# Shaping a Minibinder for a GUN4-like Domain

An arginine stands out on one helix of our target, a GUN4-like domain-containing protein from Cyanophyceae. Its charged tip can pair with an acid or donate hydrogen bonds, while its long stem offers a surface to lean on. All the structures and binding outcomes here come from computation, and none from measurement.

The target sequence: MDYTRLRDLLAAGEWKEANEETNRVILAVAGREKEAWLDNESIDSFPCEGLRIIDQLWVKYSNGYFGFSVQKLIYQSLGGTRLYDGKIWQAFCDRVGWRNTKGWILIKDVVFSRKAPLAHLPIFTQTEMGPFFYTTPGRTGGGFVTEKEEKERNGREVLGVRECILFFSRVNNCRM

The starting binder, 73 residues long: QKNKLIDESKLSKKQKKYLKAINLLLTAVVKNAEDEEHFQYPKSTVRDIFVDKLPGSDGIFDAYYEEFKASQQ

Structure prediction before any mutation:
Amino acid sequence: MDYTRLRDLLAAGEWKEANEETNRVILAVAGREKEAWLDNESIDSFPCEGLRIIDQLWVKYSNGYFGFSVQKLIYQSLGGTRLYDGKIWQAFCDRVGWRNTKGWILIKDVVFSRKAPLAHLPIFTQTEMGPFFYTTPGRTGGGFVTEKEEKERNGREVLGVRECILFFSRVNNCRM
Amino acid sequence: QKNKLIDESKLSKKQKKYLKAINLLLTAVVKNAEDEEHFQYPKSTVRDIFVDKLPGSDGIFDAYYEEFKASQQ
Repeated sequence: MDYTRLRDLLAAGEWKEANEETNRVILAVAGREKEAWLDNESIDSFPCEGLRIIDQLWVKYSNGYFGFSVQKLIYQSLGGTRLYDGKIWQAFCDRVGWRNTKGWILIKDVVFSRKAPLAHLPIFTQTEMGPFFYTTPGRTGGGFVTEKEEKERNGREVLGVRECILFFSRVNNCRM
Repeated sequence: QKNKLIDESKLSKKQKKYLKAINLLLTAVVKNAEDEEHFQYPKSTVRDIFVDKLPGSDGIFDAYYEEFKASQQ
């Protein structure tokens, strides 16, 4: 995997483009570019080498301000585990700015600058085609809710909650 | 070593890695201290990580932070 474009974007402070490249590289490392999404198995088996390189670049060029490893440290410090807890998840999102006084942010409300909250970036998204803010693990075999179903559930989350929590578990299992 | 409030010789290898990560986070927090009112949790967020990863350290974080901040000039 060639990480040069991600490195150059981060070094230039192009946070939005670096986040987009991060999502592309994650799918490529997992071999899921055609699907354009990660299922639970792809997350749980995500190659540690690739995850470590991506995170080290984010941490290095943000001087520790951004990165999956920073997000995981915050999540763990709030009592976060592999098991979803709504109060813990809400507290985590308040700390990293994925939730604000207006409620859960949308992708368009993401702050792509150093003025963002600590660990606000990177944000894993499935694509621009509509946010998959929530999935029901096991019910659809790693399935995703439609945009209509998400709006009926209030549309409050930027990322799939359980996928994000599984990703933090993977970060931890890669000893990051 | 620079900060006498933590005796690094008594830390495990894993705790040393966490302290290194915490110090990096503190550098970022100190650099952006003027934004504390807008994003008012950055210091307390690092405190929570510090206490979680370095058990028995809760009572020394504020002093550790002030010495760290002073070392960044």

That arginine is Arg95. From the binder's second helix, Tyr41 rests against it, Thr45 hydrogen-bonds to it and Asp48 forms a salt bridge with it. The first helix covers target Val70 and Leu73 and the loop from Asn63 to Tyr65. Each candidate carries edits to the template, meaning the best binder so far.

## 1. A28N, N32A and F39M

What happens when A28N, N32A and F39M arrive together? The candidate is a far poorer predicted binder, and the template stands. In the template, Ala28 lies against target Tyr65, Asn32 grazes it and Phe39 has no lasting partner. The candidate cannot be placed reliably. Asparagine may crowd the target loop, but no single edit can be blamed.

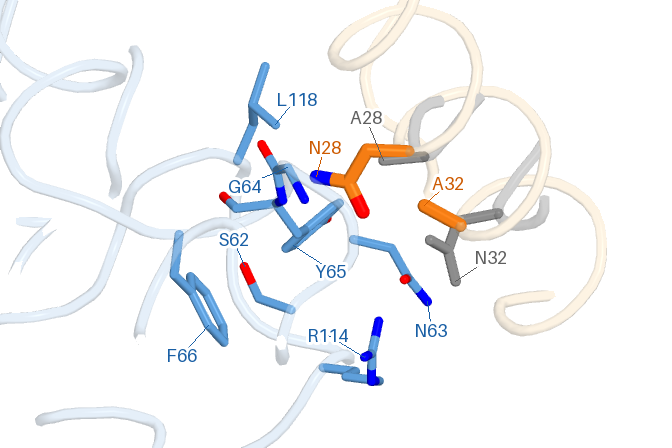
A28N and N32A near target Asn63, Gly64 and Tyr65, with old side chains gray, new ones orange and target residues blue. Throughout, dashed lines are the polar contacts of just the one model drawn; the text follows the consensus of the predictions, so the two can differ.

## 2. N32I, T45S and I49F

How about N32I with T45S and I49F? The predicted effect is strongly negative, with no dependable binding arrangement. Serine lacks the methyl group of Thr45, a residue that touches target Ile74 and Leu118. Phenylalanine puts a broad ring where Ile49 meets target Leu73 and Ile74. Either could spoil the fit, as could losing polar Asn32.

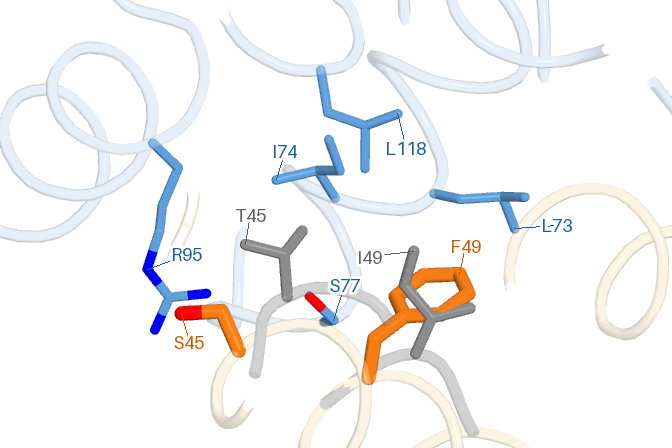
T45S and I49F overlaid on the template's pose, near target Leu73, Ile74 and Arg95.

## 3. T45Q

What does T45Q do alone? It gives a much poorer predicted binder whose placement is uncertain. Glutamine can still form hydrogen bonds, so polarity seems insufficient. Compact, branched threonine probably suits the space among target Ile74, Leu118 and Arg95 better than a long, flexible chain.

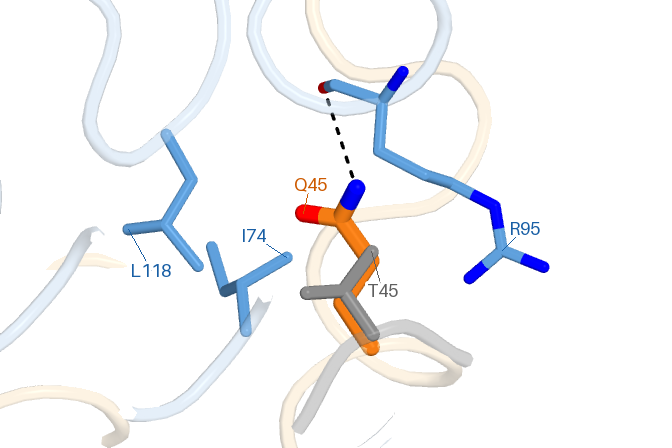
T45Q among target Ile74, Arg95 and Leu118.

## 4. K31E and Y41L

What if K31E reverses a charge while Y41L replaces a ring? The predicted effect is again large and negative. Template Lys31 brushes target Asn63 and Tyr41 leans on Arg95, whereas the candidate finds no convincing position. Aromatic rings pair well with arginine, so losing one may matter, though the charge reversal could too.

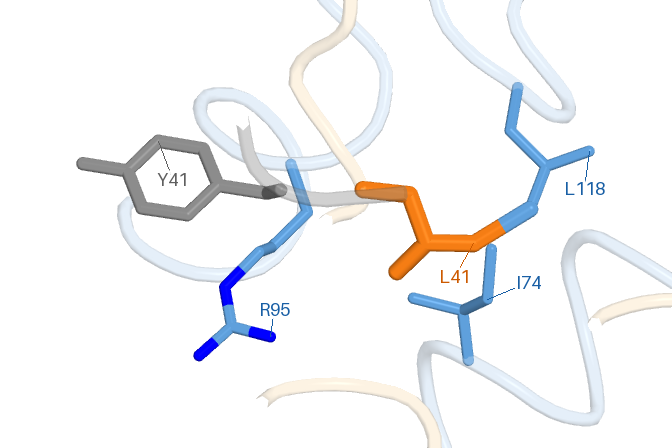
Y41L near target Arg95, Ile74 and Leu118.

## 5. A21V, A28L and P42F

How does the site respond to the hydrophobic bulk of A21V, A28L and P42F? This is a poorer predicted binder, so we keep the starting design. Ala28 sits on target Tyr65, while Ala21 and Pro42 just reach target Leu73 and Leu118, respectively. Larger groups may hold the helices away, but there is no trustworthy pose to confirm it.

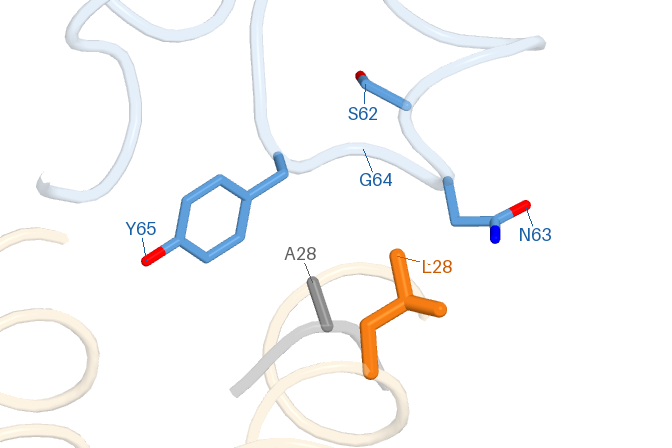
A28L overlaid on the template's pose, beside target Ser62 through Tyr65.

## 6. L24R, H38Q and D52N

Where do L24R, H38Q and D52N take us? To a far better predicted binder, which becomes the template. Leu24 lies on target Asn63 and Gly64, whereas Arg24 skims Ser69, Val70 and Leu73. Gln38 comes within reach of target Arg114 and Lys115, and Asn52 touches target Ser77 more lightly than aspartate does.

Elsewhere, binder Ala21 settles on Leu73 and binder Asn32 bonds to the backbone of Ser62, while binder Leu25, Thr45 and Ile49 each lose some packing. The gain may reflect this redistribution, and the edits share the credit.

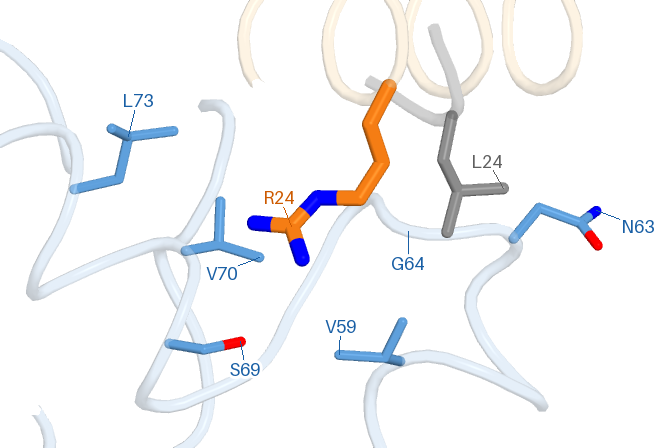
L24R with target Asn63, Gly64, Ser69, Val70 and Leu73.

## 7. S44E and N52Q

What comes of lengthening two side chains with S44E and N52Q? The predicted effect is sharply negative, and neither edit stays. Template Ser44 hydrogen-bonds to target Arg95, and Asn52 grazes target Ser77. Glutamate near arginine sounds attractive, yet no reliable complex emerges. Perhaps it is too long, or is repelled by binder Asp48, though Gln52 may also contribute.

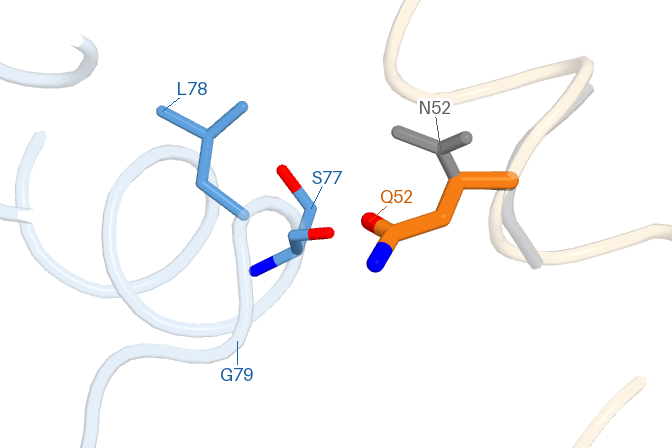
N52Q overlaid on the template's pose, near target Ser77, Leu78 and Gly79.

## 8. P42N

And P42N, within the second helix? The candidate is a better predicted binder and takes over as template. Pro42 simply rests on target Tyr65. Asn42 hydrogen-bonds to that tyrosine and to the backbone of target Leu118, while also nestling against the leucine. A short amide can both donate and accept hydrogen bonds, which plausibly suits these loops. The gain comes even though binder Ser44 loses its bond to Arg95.

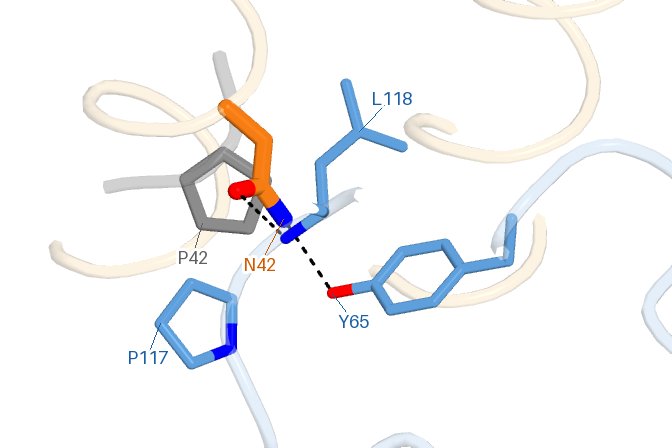
P42N beside target Tyr65, Pro117 and Leu118.

## 9. V46M

Does the longer reach of V46M matter? Predicted binding is about the same, so valine stays. Met46 lies against target Leu118, which Val46 hardly reaches, but the binder shifts and its Tyr18 and Arg24 change partners. These gains and losses may cancel.

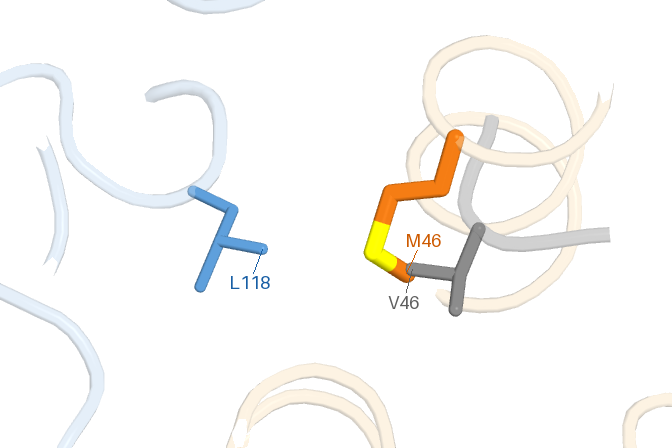
V46M near target Leu118, with the template overlaid on the new pose.

## 10. L25V

What about shortening a first-helix side chain with L25V? The predicted effect is neutral, and the template keeps leucine. Val25 preserves the contact with target Val70 and also meets Leu118, suggesting that either aliphatic residue can serve this hydrophobic patch.

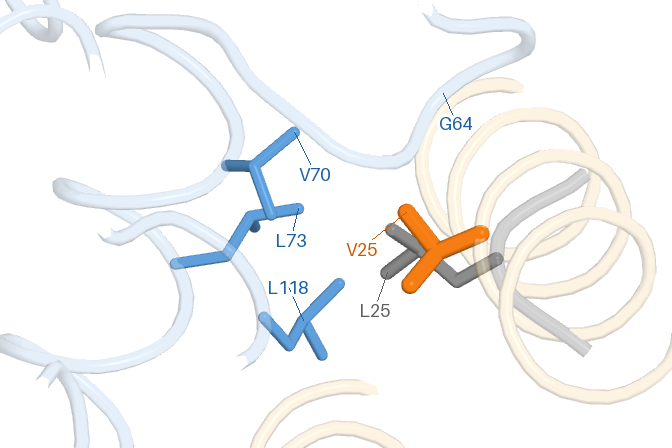
L25V among target Val70, Leu73 and Leu118.

## 11. A28Q and V46I

How do A28Q and V46I fare as a pair? They make a poorer predicted binder and are dropped. Ala28 fits against target Gly64 and Tyr65, while Gln28 touches Asn63 and Tyr65 and bonds to Arg114. Ile46 adds packing against target Leu118. However, binder Asn32 loses its hold on Tyr65 and the Arg114 backbone. Glutamine may gain its contacts at a neighbour's expense, though it is not tested alone.

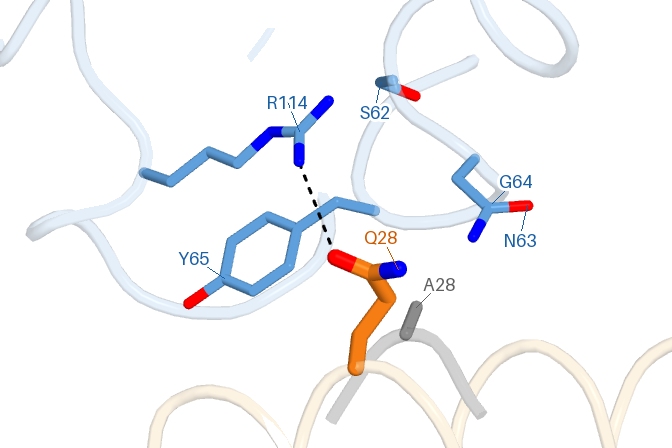
A28Q beside target Asn63, Gly64, Tyr65 and Arg114.

## 12. A33S, Q38H and K53L

What would you expect from A33S, Q38H and K53L? Predicted binding hardly moves, and the template is retained. Position 33 stays clear of the target. His38 keeps only Lys115 among the glutamine's faint target contacts, and Leu53 trades a hydrogen bond to target Gln76 for packing on Leu73 and Ser77. The exchange appears roughly even.

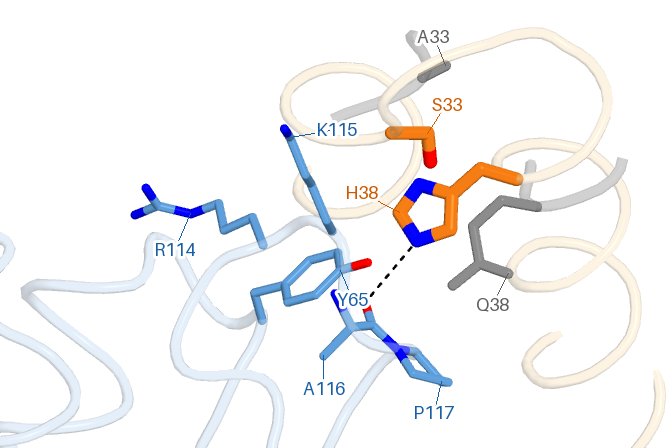
Q38H and A33S with target Tyr65 and Arg114 through Pro117.

## 13. N42L

What follows from N42L, which swaps an amide for a hydrocarbon of similar size? The predicted effect is heavily negative, so asparagine remains. The bonds to target Tyr65 and the Leu118 backbone vanish, and the binder docks differently, with Leu42 against target Met176. This lone edit supports the inference that hydrogen bonding here helps position the binder.

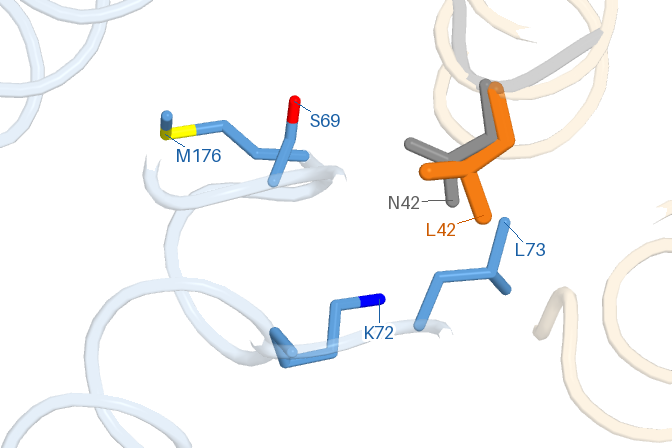
N42L near target Met176, Lys72 and Leu73, with the template overlaid on the new pose.

## 14. I6L, Q15E and A70K

Do I6L, Q15E and A70K, all away from the interface, make a difference? Predicted binding is essentially unchanged, and none is carried forward. They sit in a loop, the first helix and the third helix, respectively, without steady target contact before or after.

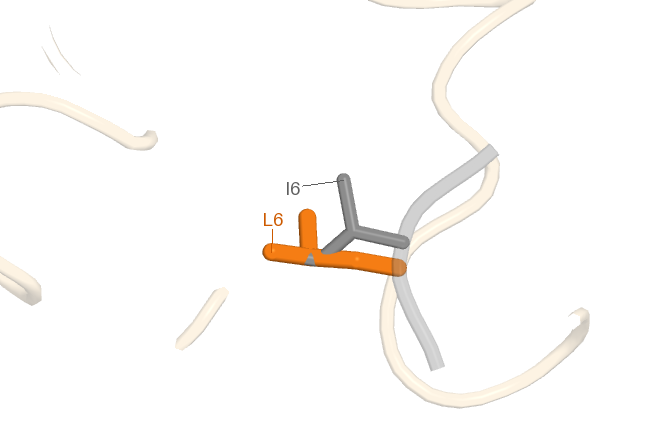
I6L, with no target residue close enough to draw.

## 15. A63S and Q72R

And A63S with Q72R, both in the third helix? The predicted effect is positive, and this candidate becomes the template. Neither position engages the target before or after, yet the pose shifts. Binder Ala21 and Leu25 take over from Tyr18 on target Leu73, and Arg24 leaves target Val59 to bond with Ser69. The contacts do not explain how these distant edits bring that about.

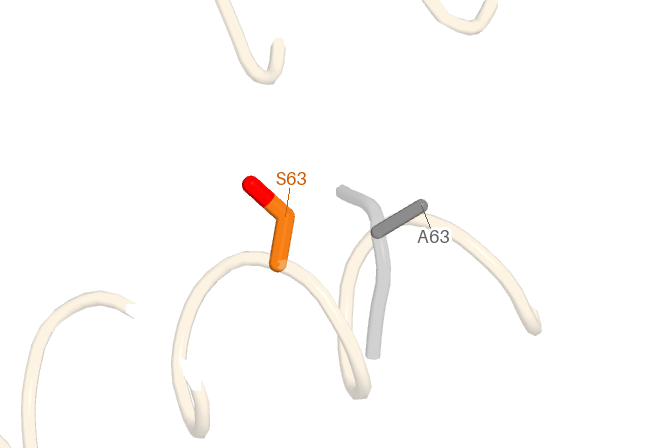
A63S with the template overlaid on the new pose and no target residue nearby.

## 16. K31M

What happens when K31M removes a charge but keeps a long chain? We get a far poorer predicted binder, and lysine stays. Lys31 lies against target Asn63, which Met31 only brushes. Packing rearranges too: binder Ala21 leaves Leu73, binder Leu25 moves from Leu118 to Val70, and binder Arg24 loses its bond to Ser69. Lysine may help keep the first helix aligned.

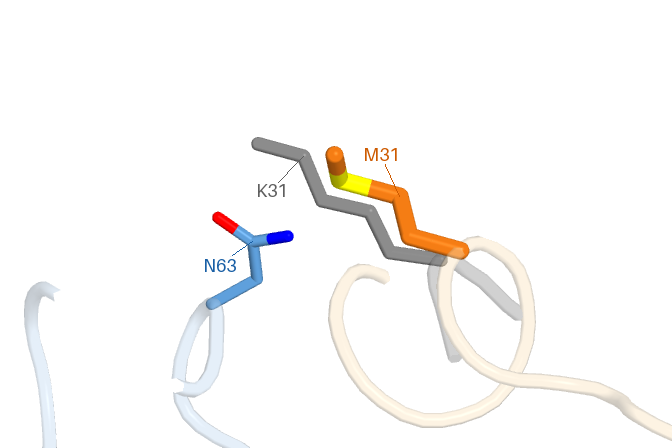
K31M beside target Asn63.

## What the target asks of a binder

The best predicted binder overall is candidate 15, far ahead of the start, carrying L24R, H38Q, P42N, D52N, A63S and Q72R.

Its sequence: QKNKLIDESKLSKKQKKYLKAINRLLTAVVKNAEDEEQFQYNKSTVRDIFVNKLPGSDGIFDSYYEEFKASRQ

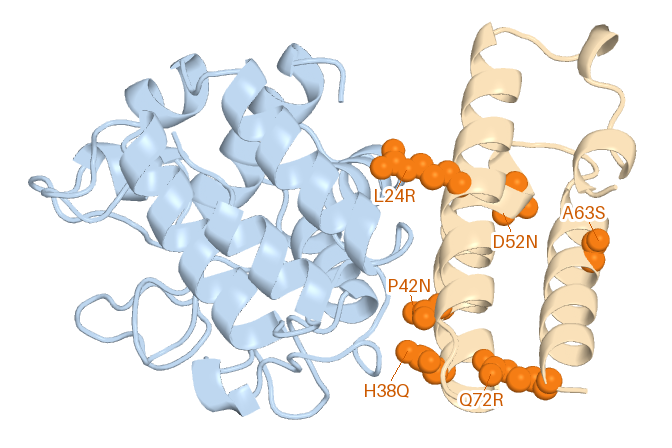
The final complex, with the target pale blue, the binder pale orange and side chains that differ from the start as orange spheres.

Facing the target's loops, the predictions favor amides. Binder Asn42 has the clearest support, bonding to Tyr65 and the Leu118 backbone. Binder Asn32 and Gln38 extend that network to the backbones of target Ser62, Asn63, Arg114 and Ala116, while Lys31 lies along target Asn63.

Around target Arg95, the favored design keeps aromatic Tyr41, compact hydroxyl-bearing Ser44 and Thr45, and acidic Asp48. Hydrophobic residues cover much of the rest: Ala21 and Leu25 on target Leu73, Leu25 and Val29 on target Leu118, and Ile49 and Phe50 around target Ser77. Arg24 bonds to target Ser69, and small Ala28 fits against target Gly64.

The single edits to avoid are leucine at binder position 42, glutamine at 45 and methionine at 31. Every candidate that enlarges Ala28 is also a poorer predicted binder, though always alongside other edits. Extra packing at position 46 brings no predicted gain by itself. Overall, the predictions favor close-fitting side chains that match the loops' hydrogen-bonding groups over added hydrophobic bulk.